# A nanobody at the helices and strands of an EthD protein

The target is the ethyl tert-butyl ether degradation protein EthD from Helotiales. A computational assessment of modelled structures, not an experiment, lies behind every contact and outcome described here.

Target sequence: MASQEIVVTLLYPATEKFDMNYYLTSHMATVEKQFTPTGLTKWQVVKAAPDTGYSTVCHLWFKSKEAADECFASAGNIMADIPNYTDVKPVTIGGQVVGGN

Starting nanobody: QVQLQESGGGLVQPGGSLRLSCAASGSGSIFNLMGWYRQAPGKQREQVATISNDGSTNYADSVKGRFTISRDNAKNTVYLQMNSLKPEDTAVYYCNAWWVESAFSMEESWGQGTQVTVSS

Predicted complex (target, then binder):
């Protein structure tokens, strides 16, 4: 059975200013509370290895693209929170999950 | 393609007021976050004020109590009311829109800027 599941990945460009404690305990708590009822199923934050060009990577799994679209349609408050933990905007990529364990 | 057009800049005396407007064209999308940024000569661009599509606002400490951001979603327009202007507010003011076109497409647009000069 083909999965409707998708991932949105946010990659934060390298910066000296990224407050990981705030990000994990405040920002992602808001994301989880706001997005889970509509179809966020998993999130995972990675501290990127040195010299990769990025500092932090966030993966968000959604049950479908339609669910993700609905979540992001109301994400203005989440996007407005970014200056509280970093001075960069993330690059986003996303797509359908086509395999895994 | 979204285009942002600022207006309302100019020369004003200290203590005066200006109202900036920024109209978006080229998309029917609701912008998740709109805002105003400014850049004085030789300085980095800084956030002045933002307003989300739910009406939540954020202000730089240097402008709190003097500046008010508002938006008209039906016109895709954001406003910055600037009162009690000071010489240190002199800068080019840029409008920004940041939105999720879809879960796979996060988009940003900047205006070309409008000059605000506060001088006697």
């Amino acid at each position: 059975m083909a999965s409707q599941e998708i991932v949105v990945t946010l990659l934060y460009p390298a910066t000296e200013k990224f407050d990981m404690n705030y990000y994990l305990t405040s920002h992602m708590a808001t994301v989880e509370k706001q997005f889970t009822p509509t179809g966020l199923t998993k999130w995972q934050v990675v501290k990127a290895a040195p010299d990769t060009g990025y500092s932090t990577v966030c993966h968000l799994w959604f049950k479908s693209k339609e669910a993700a679209d609905e979540c992001f349609a109301s994400a203005g408050n989440i996007m407005a929170d970014i200056p509280n933990y970093t001075d960069v905007k993330p690059v986003t990529i996303g797509g359908q999950v086509v395999g895994g364990n | 393609q979204v285009q942002l057009q600022e207006s309302g800049g100019g020369l004003v005396q200290p203590g005066g007021s200006l109202r900036l407007s920024c109209a978006a064209s080229g998309s029917g999308s609701i912008f998740n976050l709109m805002g105003w940024y400014r850049q004085a000569p030789g300085k980095q661009r800084e956030q002045v004020a933002t307003i989300s599509n739910d009406g939540s606002t954020n202000y730089a400490d240097s402008v709190k109590g003097r500046f008010t951001i508002s938006r008209d979603n039906a016109k895709n327009t954001v406003y910055l009311q600037m009162n009690s202007l000071k010489p240190e507010d002199t800068a080019v003011y840029y409008c920004n829109a940041w939105w999720v076109e879809s879960a796979f497409s996060m988009e940003e647009s900047w205006g070309q800027g409008t000059q605000v000069t506060v001088s006697s």

Numbering is sequential along each chain and follows no antibody scheme. The binder's CDR1 and CDR2 lie on a helical surface, where its Asn32 and Asn53 hydrogen-bond to the target backbone around Ala73. In CDR3, Trp98 covers target Met79, Ile82, Lys89 and Pro90, while Glu108 forms a salt bridge with that lysine. The binder's Ala103 nestles against target Ala68, Asp69 and Phe72, and its Phe104 reaches the strands at Ile6, Gly94 and Gly95.

Each mutant is built on the incumbent, the best design so far.

## The helical face and its borders

In silico, the affinity of N53H+M106I declines relative to the starting design. His53 loses the asparagine's hydrogen bond to target Ala73, and Ile106 touches target Phe72 instead of Thr92. Either change could be responsible.

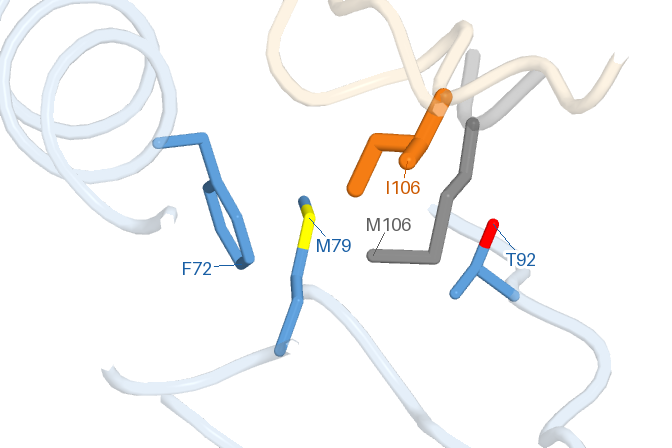
M106I near target Phe72, Met79 and Thr92, with the old side chain gray, the new one orange and target residues blue. Only one of the repeated predictions is pictured each time, with dashes for its possible hydrogen bonds; a bond that most other predictions lack is treated as absent in the text.

S52M is predicted to perform worse than the incumbent. The methionine keeps target Gly76 and adds Asn77, but neighbouring binder Asn53 loses its backbone hydrogen bond. A longer side chain may disturb how CDR2 sits.

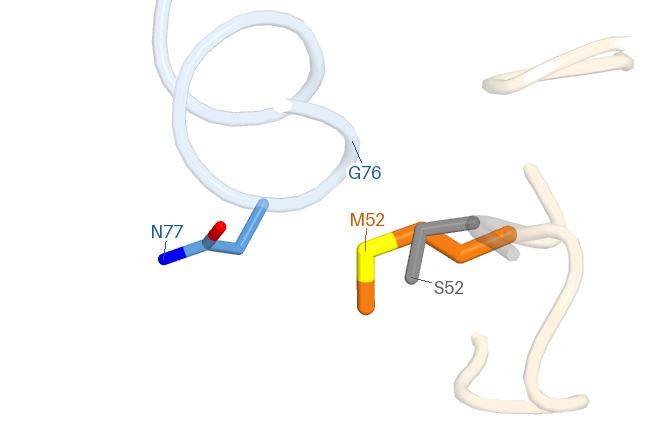
S52M beside target Gly76 and Asn77.

S56I raises predicted affinity and becomes the incumbent. The CDR2 serine has no steady partner, whereas isoleucine rests on target Asn77 and Ala80. The added nonpolar surface apparently outweighs the loss of hydrogen bonds from binder Asn32 and Asn53 to target Ala73.

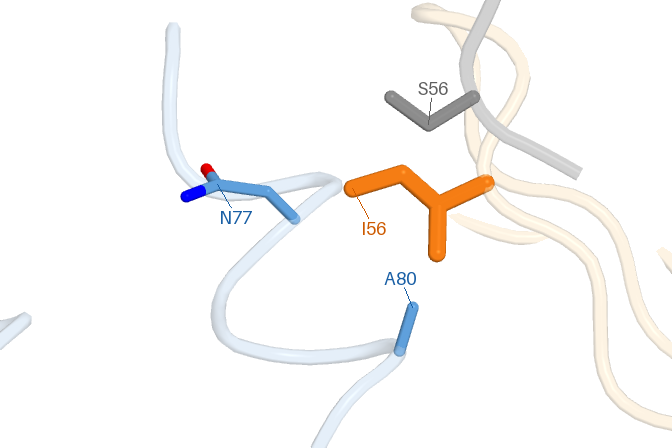
S56I beside target Asn77 and Ala80.

With I56N+S102V, modelled binding moves sharply downward. Asn56 only grazes target Asn77, and Val102 lacks even the serine's faint contacts. Binder Ala103 also loses its hold on target Ala68 and Asp69, so both loops may contribute.

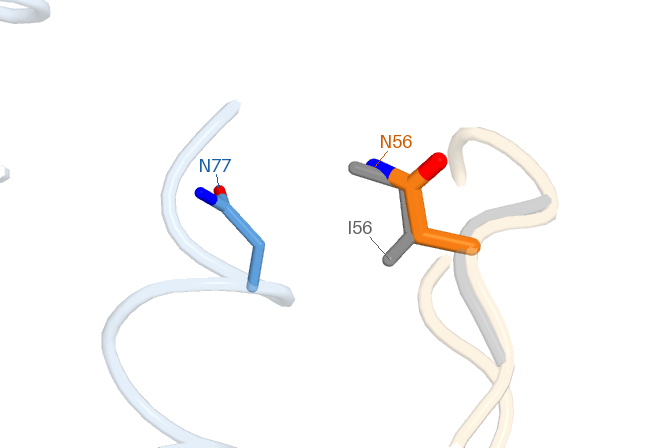
I56N near target Asn77, with the old binder laid onto the new pose.

## CDR3 along the strands and the Lys89 loop

The sequence containing E108Y is expected to bind much more loosely. Tyrosine lies against target Met79, Lys89 and Pro90 and makes a backbone hydrogen bond, but the salt bridge is gone. The pose shifts, and CDR1 and CDR2 shed helix contacts. Lost charge and added bulk are both plausible causes.

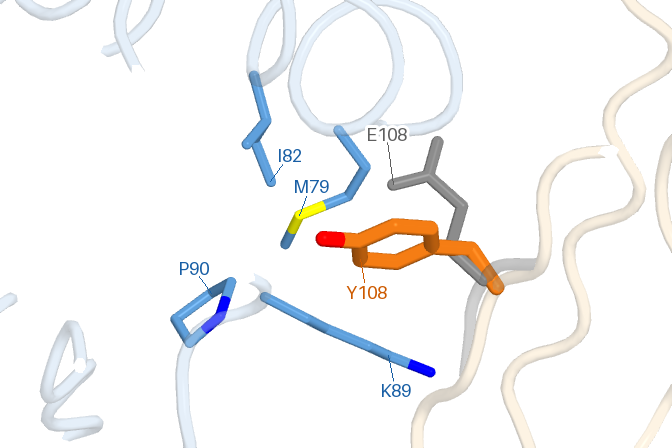
E108Y among target Met79, Ile82, Lys89 and Pro90, with the old binder laid onto the new pose.

The computed affinity of M106Q is on par with the incumbent's, and the edit is not kept. Glutamine preserves the packing on target Thr92 and adds a hydrogen bond to it. The cost of removing a polar group from water may cancel that gain.

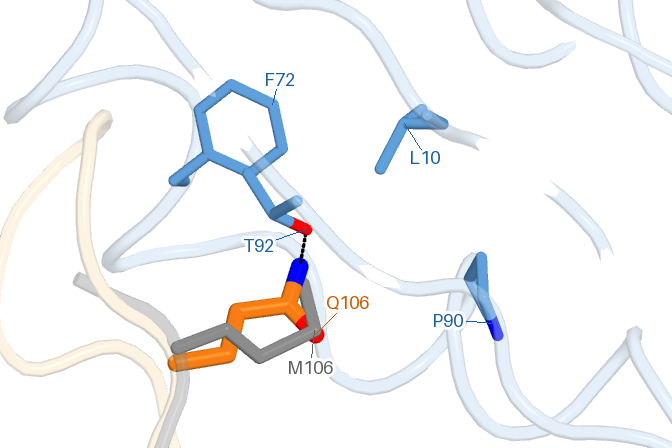
M106Q among target Leu10, Phe72, Pro90 and Thr92.

W98Y+F104G performs far worse in the model. Tyr98 keeps target Lys89 and hydrogen-bonds to the Pro90 backbone, but leaves Met79 and Ile82. Gly104 merely brushes the strands that phenylalanine covers. Two hydrophobic patches shrink together, so their shares cannot be separated.

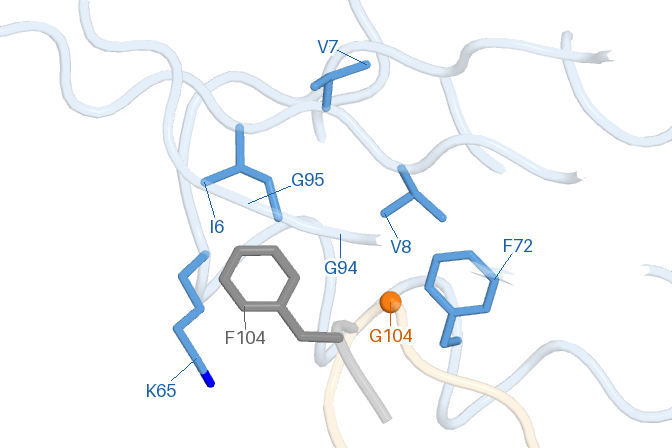
F104G near target Ile6, Val8, Lys65, Gly94 and Gly95.

N96F lowers predicted affinity. The incumbent's Asn96 hydrogen-bonds to target Lys89, while phenylalanine finds no lasting contact. This suggests that the lysine needs a polar partner here.

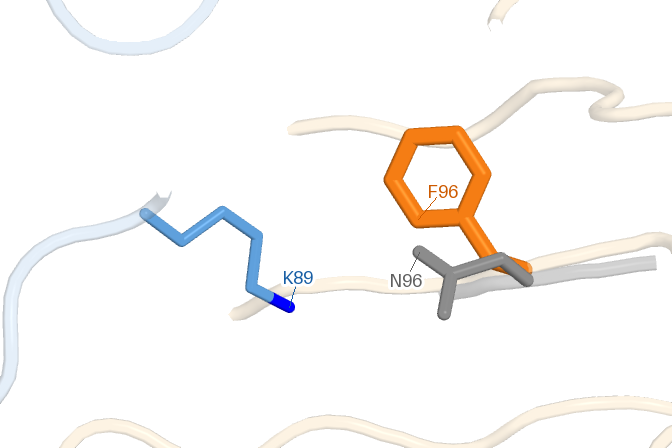
N96F near target Lys89.

For W98F, the computed direction of binding is upward, making it the incumbent. Phenylalanine touches the same target residues as tryptophan: Met79, Ile82, Lys89 and Pro90. Binder Leu33 moves from target Ala80 to Pro83 and Lys89, and framework Gln47 reaches target Asp87. The smaller ring may let its neighbours settle, although CDR2 gives up some contacts.

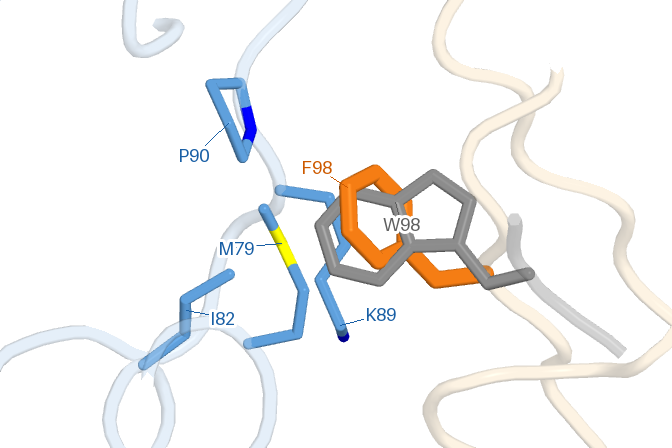
W98F against target Met79, Ile82, Lys89 and Pro90.

## The loops around the helices

The S52Y+N58F sequence is predicted to bind far more loosely. Tyr52 spreads from target Ala80 onto Gly76 and Met79 and gains backbone hydrogen bonds. Phe58 keeps target Pro83 but loses the hydrogen bond to Asn84. The pose shifts and CDR1 changes partners, possibly because the rings are too bulky for the original fit.

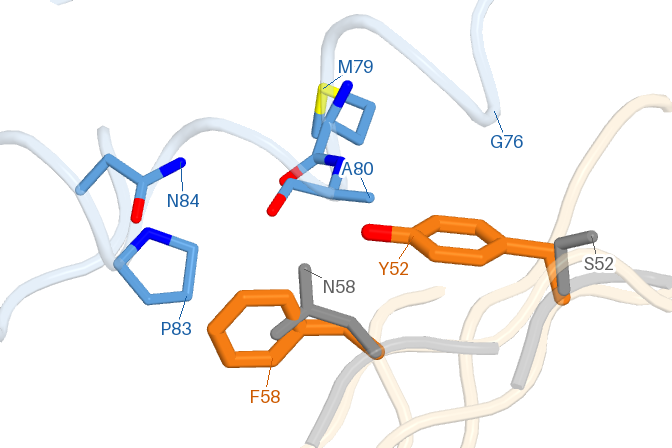
S52Y+N58F along target Gly76, Met79, Ala80, Pro83 and Asn84, with the old binder laid onto the new pose.

In silico, affinity declines with S102E+A103V. Glu102 scarcely reaches target Lys65 and forms no salt bridge. Val103 keeps the alanine's packing partners and adds target Val8, but loses the backbone hydrogen bond to Asp69. The branched side chain may hold the loop off the helix.

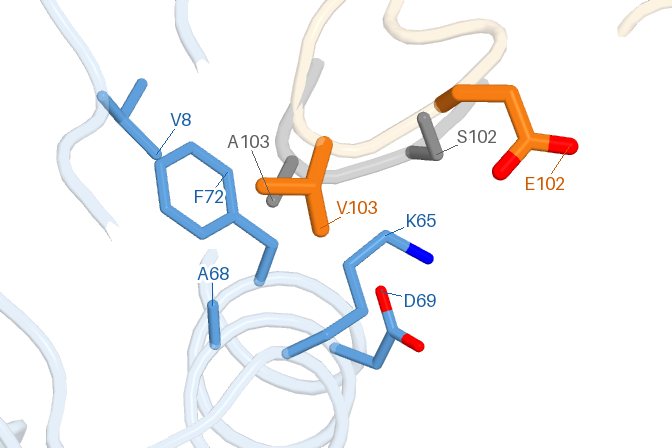
S102E+A103V near target Val8, Lys65, Ala68, Asp69 and Phe72.

V100A+S102N is expected to perform on par with the incumbent, which stays. Ala100 touches target Phe72 in place of Met79, and Asn102 turns a glancing contact with target Lys65 into steady packing. The edits may offset each other, or both may matter little.

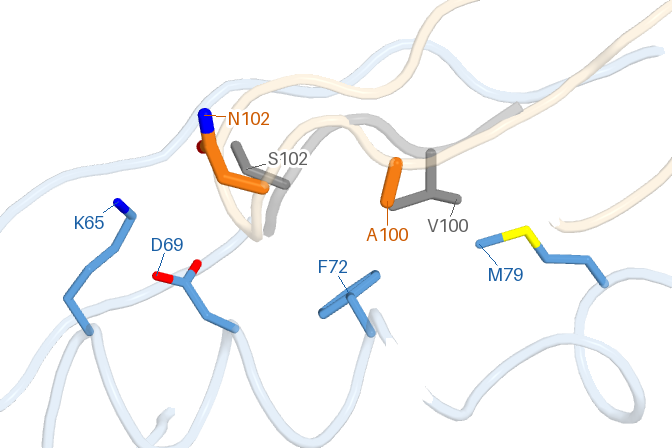
V100A+S102N near target Lys65, Asp69, Phe72 and Met79.

L33I+F104W reduces modelled affinity. Ile33 trades target Pro83 for Met79. Trp104 covers the same residues as phenylalanine but lacks its backbone hydrogen bond to target Thr92. Binder Asn96 also loses its bond to target Lys89, and neither edit can be singled out.

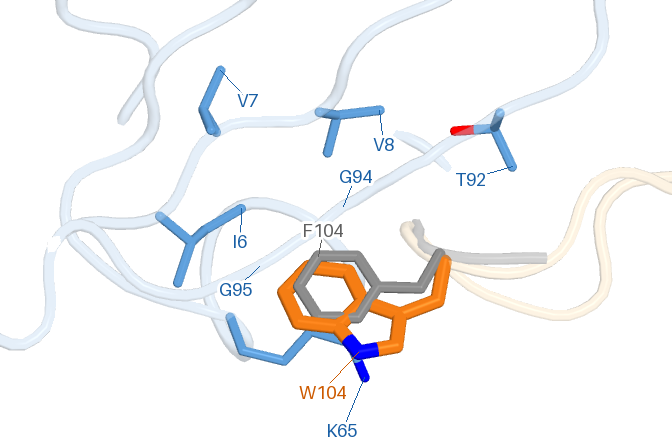
F104W near target Ile6, Val8, Lys65, Thr92, Gly94 and Gly95.

With N32H+S102N, predicted binding moves upward, and both edits enter the incumbent. Where Asn32 rests only on target Met79, histidine adds Gly76 and hydrogen-bonds to the backbone of Phe72 and Ala73. Asn102 again meets target Lys65, and binder Ile56 regains target Asn77. A ring that both packs and hydrogen-bonds plausibly suits this helix, but N32H is never tested alone.

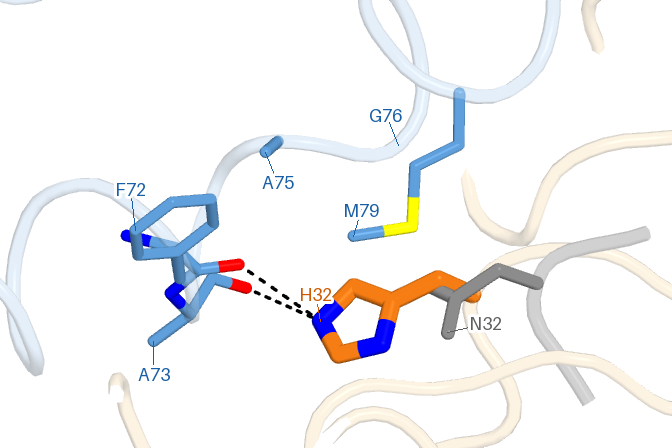
N32H against target Phe72, Ala73, Gly76 and Met79.

The sequence containing V100L+A103F binds much more loosely in the model. Leu100 keeps target Phe72 but loses Met79. Phe103 abandons all of the alanine's helix contacts, making only a backbone hydrogen bond with target Gly94. The ring probably cannot fit the alanine's niche.

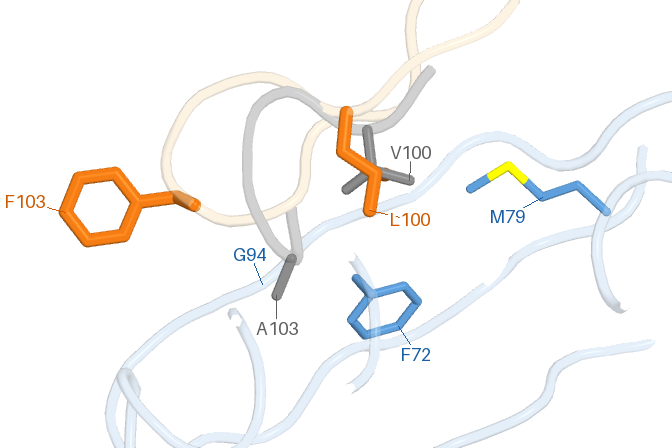
V100L+A103F near target Phe72, Met79 and Gly94, with the old binder laid onto the new pose.

## Lys89 and the strand surface

The computed affinity of N96D matches the incumbent's, so asparagine stays. The hydrogen bond to target Lys89 becomes a salt bridge. Binder Glu108 already pairs with that lysine, which may leave little for a second charge to add.

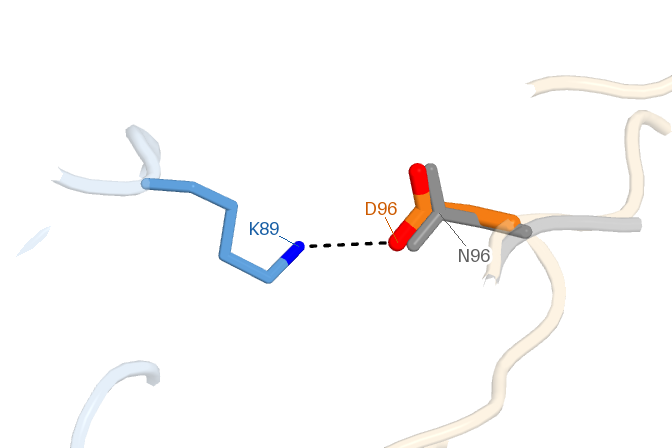
N96D beside target Lys89.

F104Y is predicted to perform on par with the incumbent and is not adopted. Tyrosine retains target Ile6, Lys65, Gly94 and Gly95, loses Val8 and gains a backbone hydrogen bond to Thr92. The two rings seem to serve equally well.

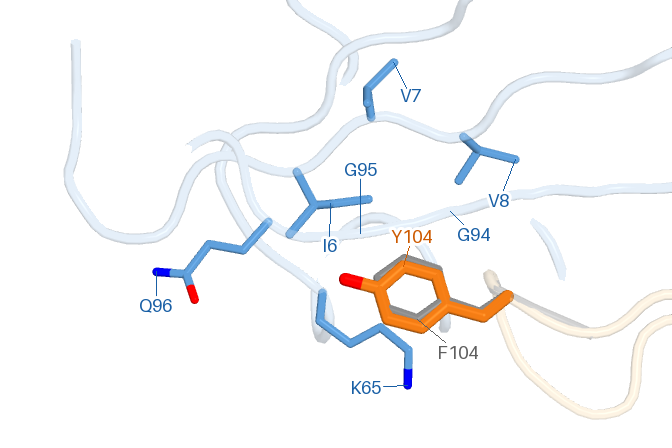
F104Y near target Ile6, Val8, Lys65, Gly94 and Gly95.

## What the target asks of a binder

The best design carries N32H+S56I+W98F+S102N. It is predicted to bind far better than the start, with a confidently modelled interface.

Final sequence: QVQLQESGGGLVQPGGSLRLSCAASGSGSIFHLMGWYRQAPGKQREQVATISNDGITNYADSVKGRFTISRDNAKNTVYLQMNSLKPEDTAVYYCNAFWVENAFSMEESWGQGTQVTVSS

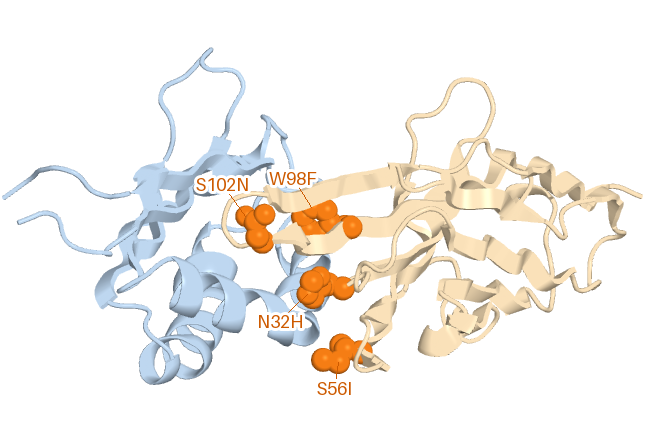
The final complex, with the target pale blue, the binder pale orange and side chains that differ from the start as orange spheres.

On the helical face, the predictions favor hydrophobic isoleucine at binder position 56, over target Asn77 and Ala80. They also favor histidine at binder 32, bonding to the target backbone, when paired with asparagine at 102. Binder positions 52 and 103 appear to need small residues, since every mutant that enlarges them fares worse, though mostly alongside another edit.

In CDR3, the predictions favor phenylalanine over tryptophan at 98, beside target Met79 and Pro90, and phenylalanine or tyrosine at 104, over the strands. Target Lys89 is best served by polar partners: asparagine or aspartate at binder 96 and glutamate at 108. Binder 106 accepts methionine or glutamine.

The changes to avoid are aromatic rings in place of the lysine's partners and bulk where the loops lie close to the helices. Extra local contacts bring no predicted benefit in the mutants whose pose shifts.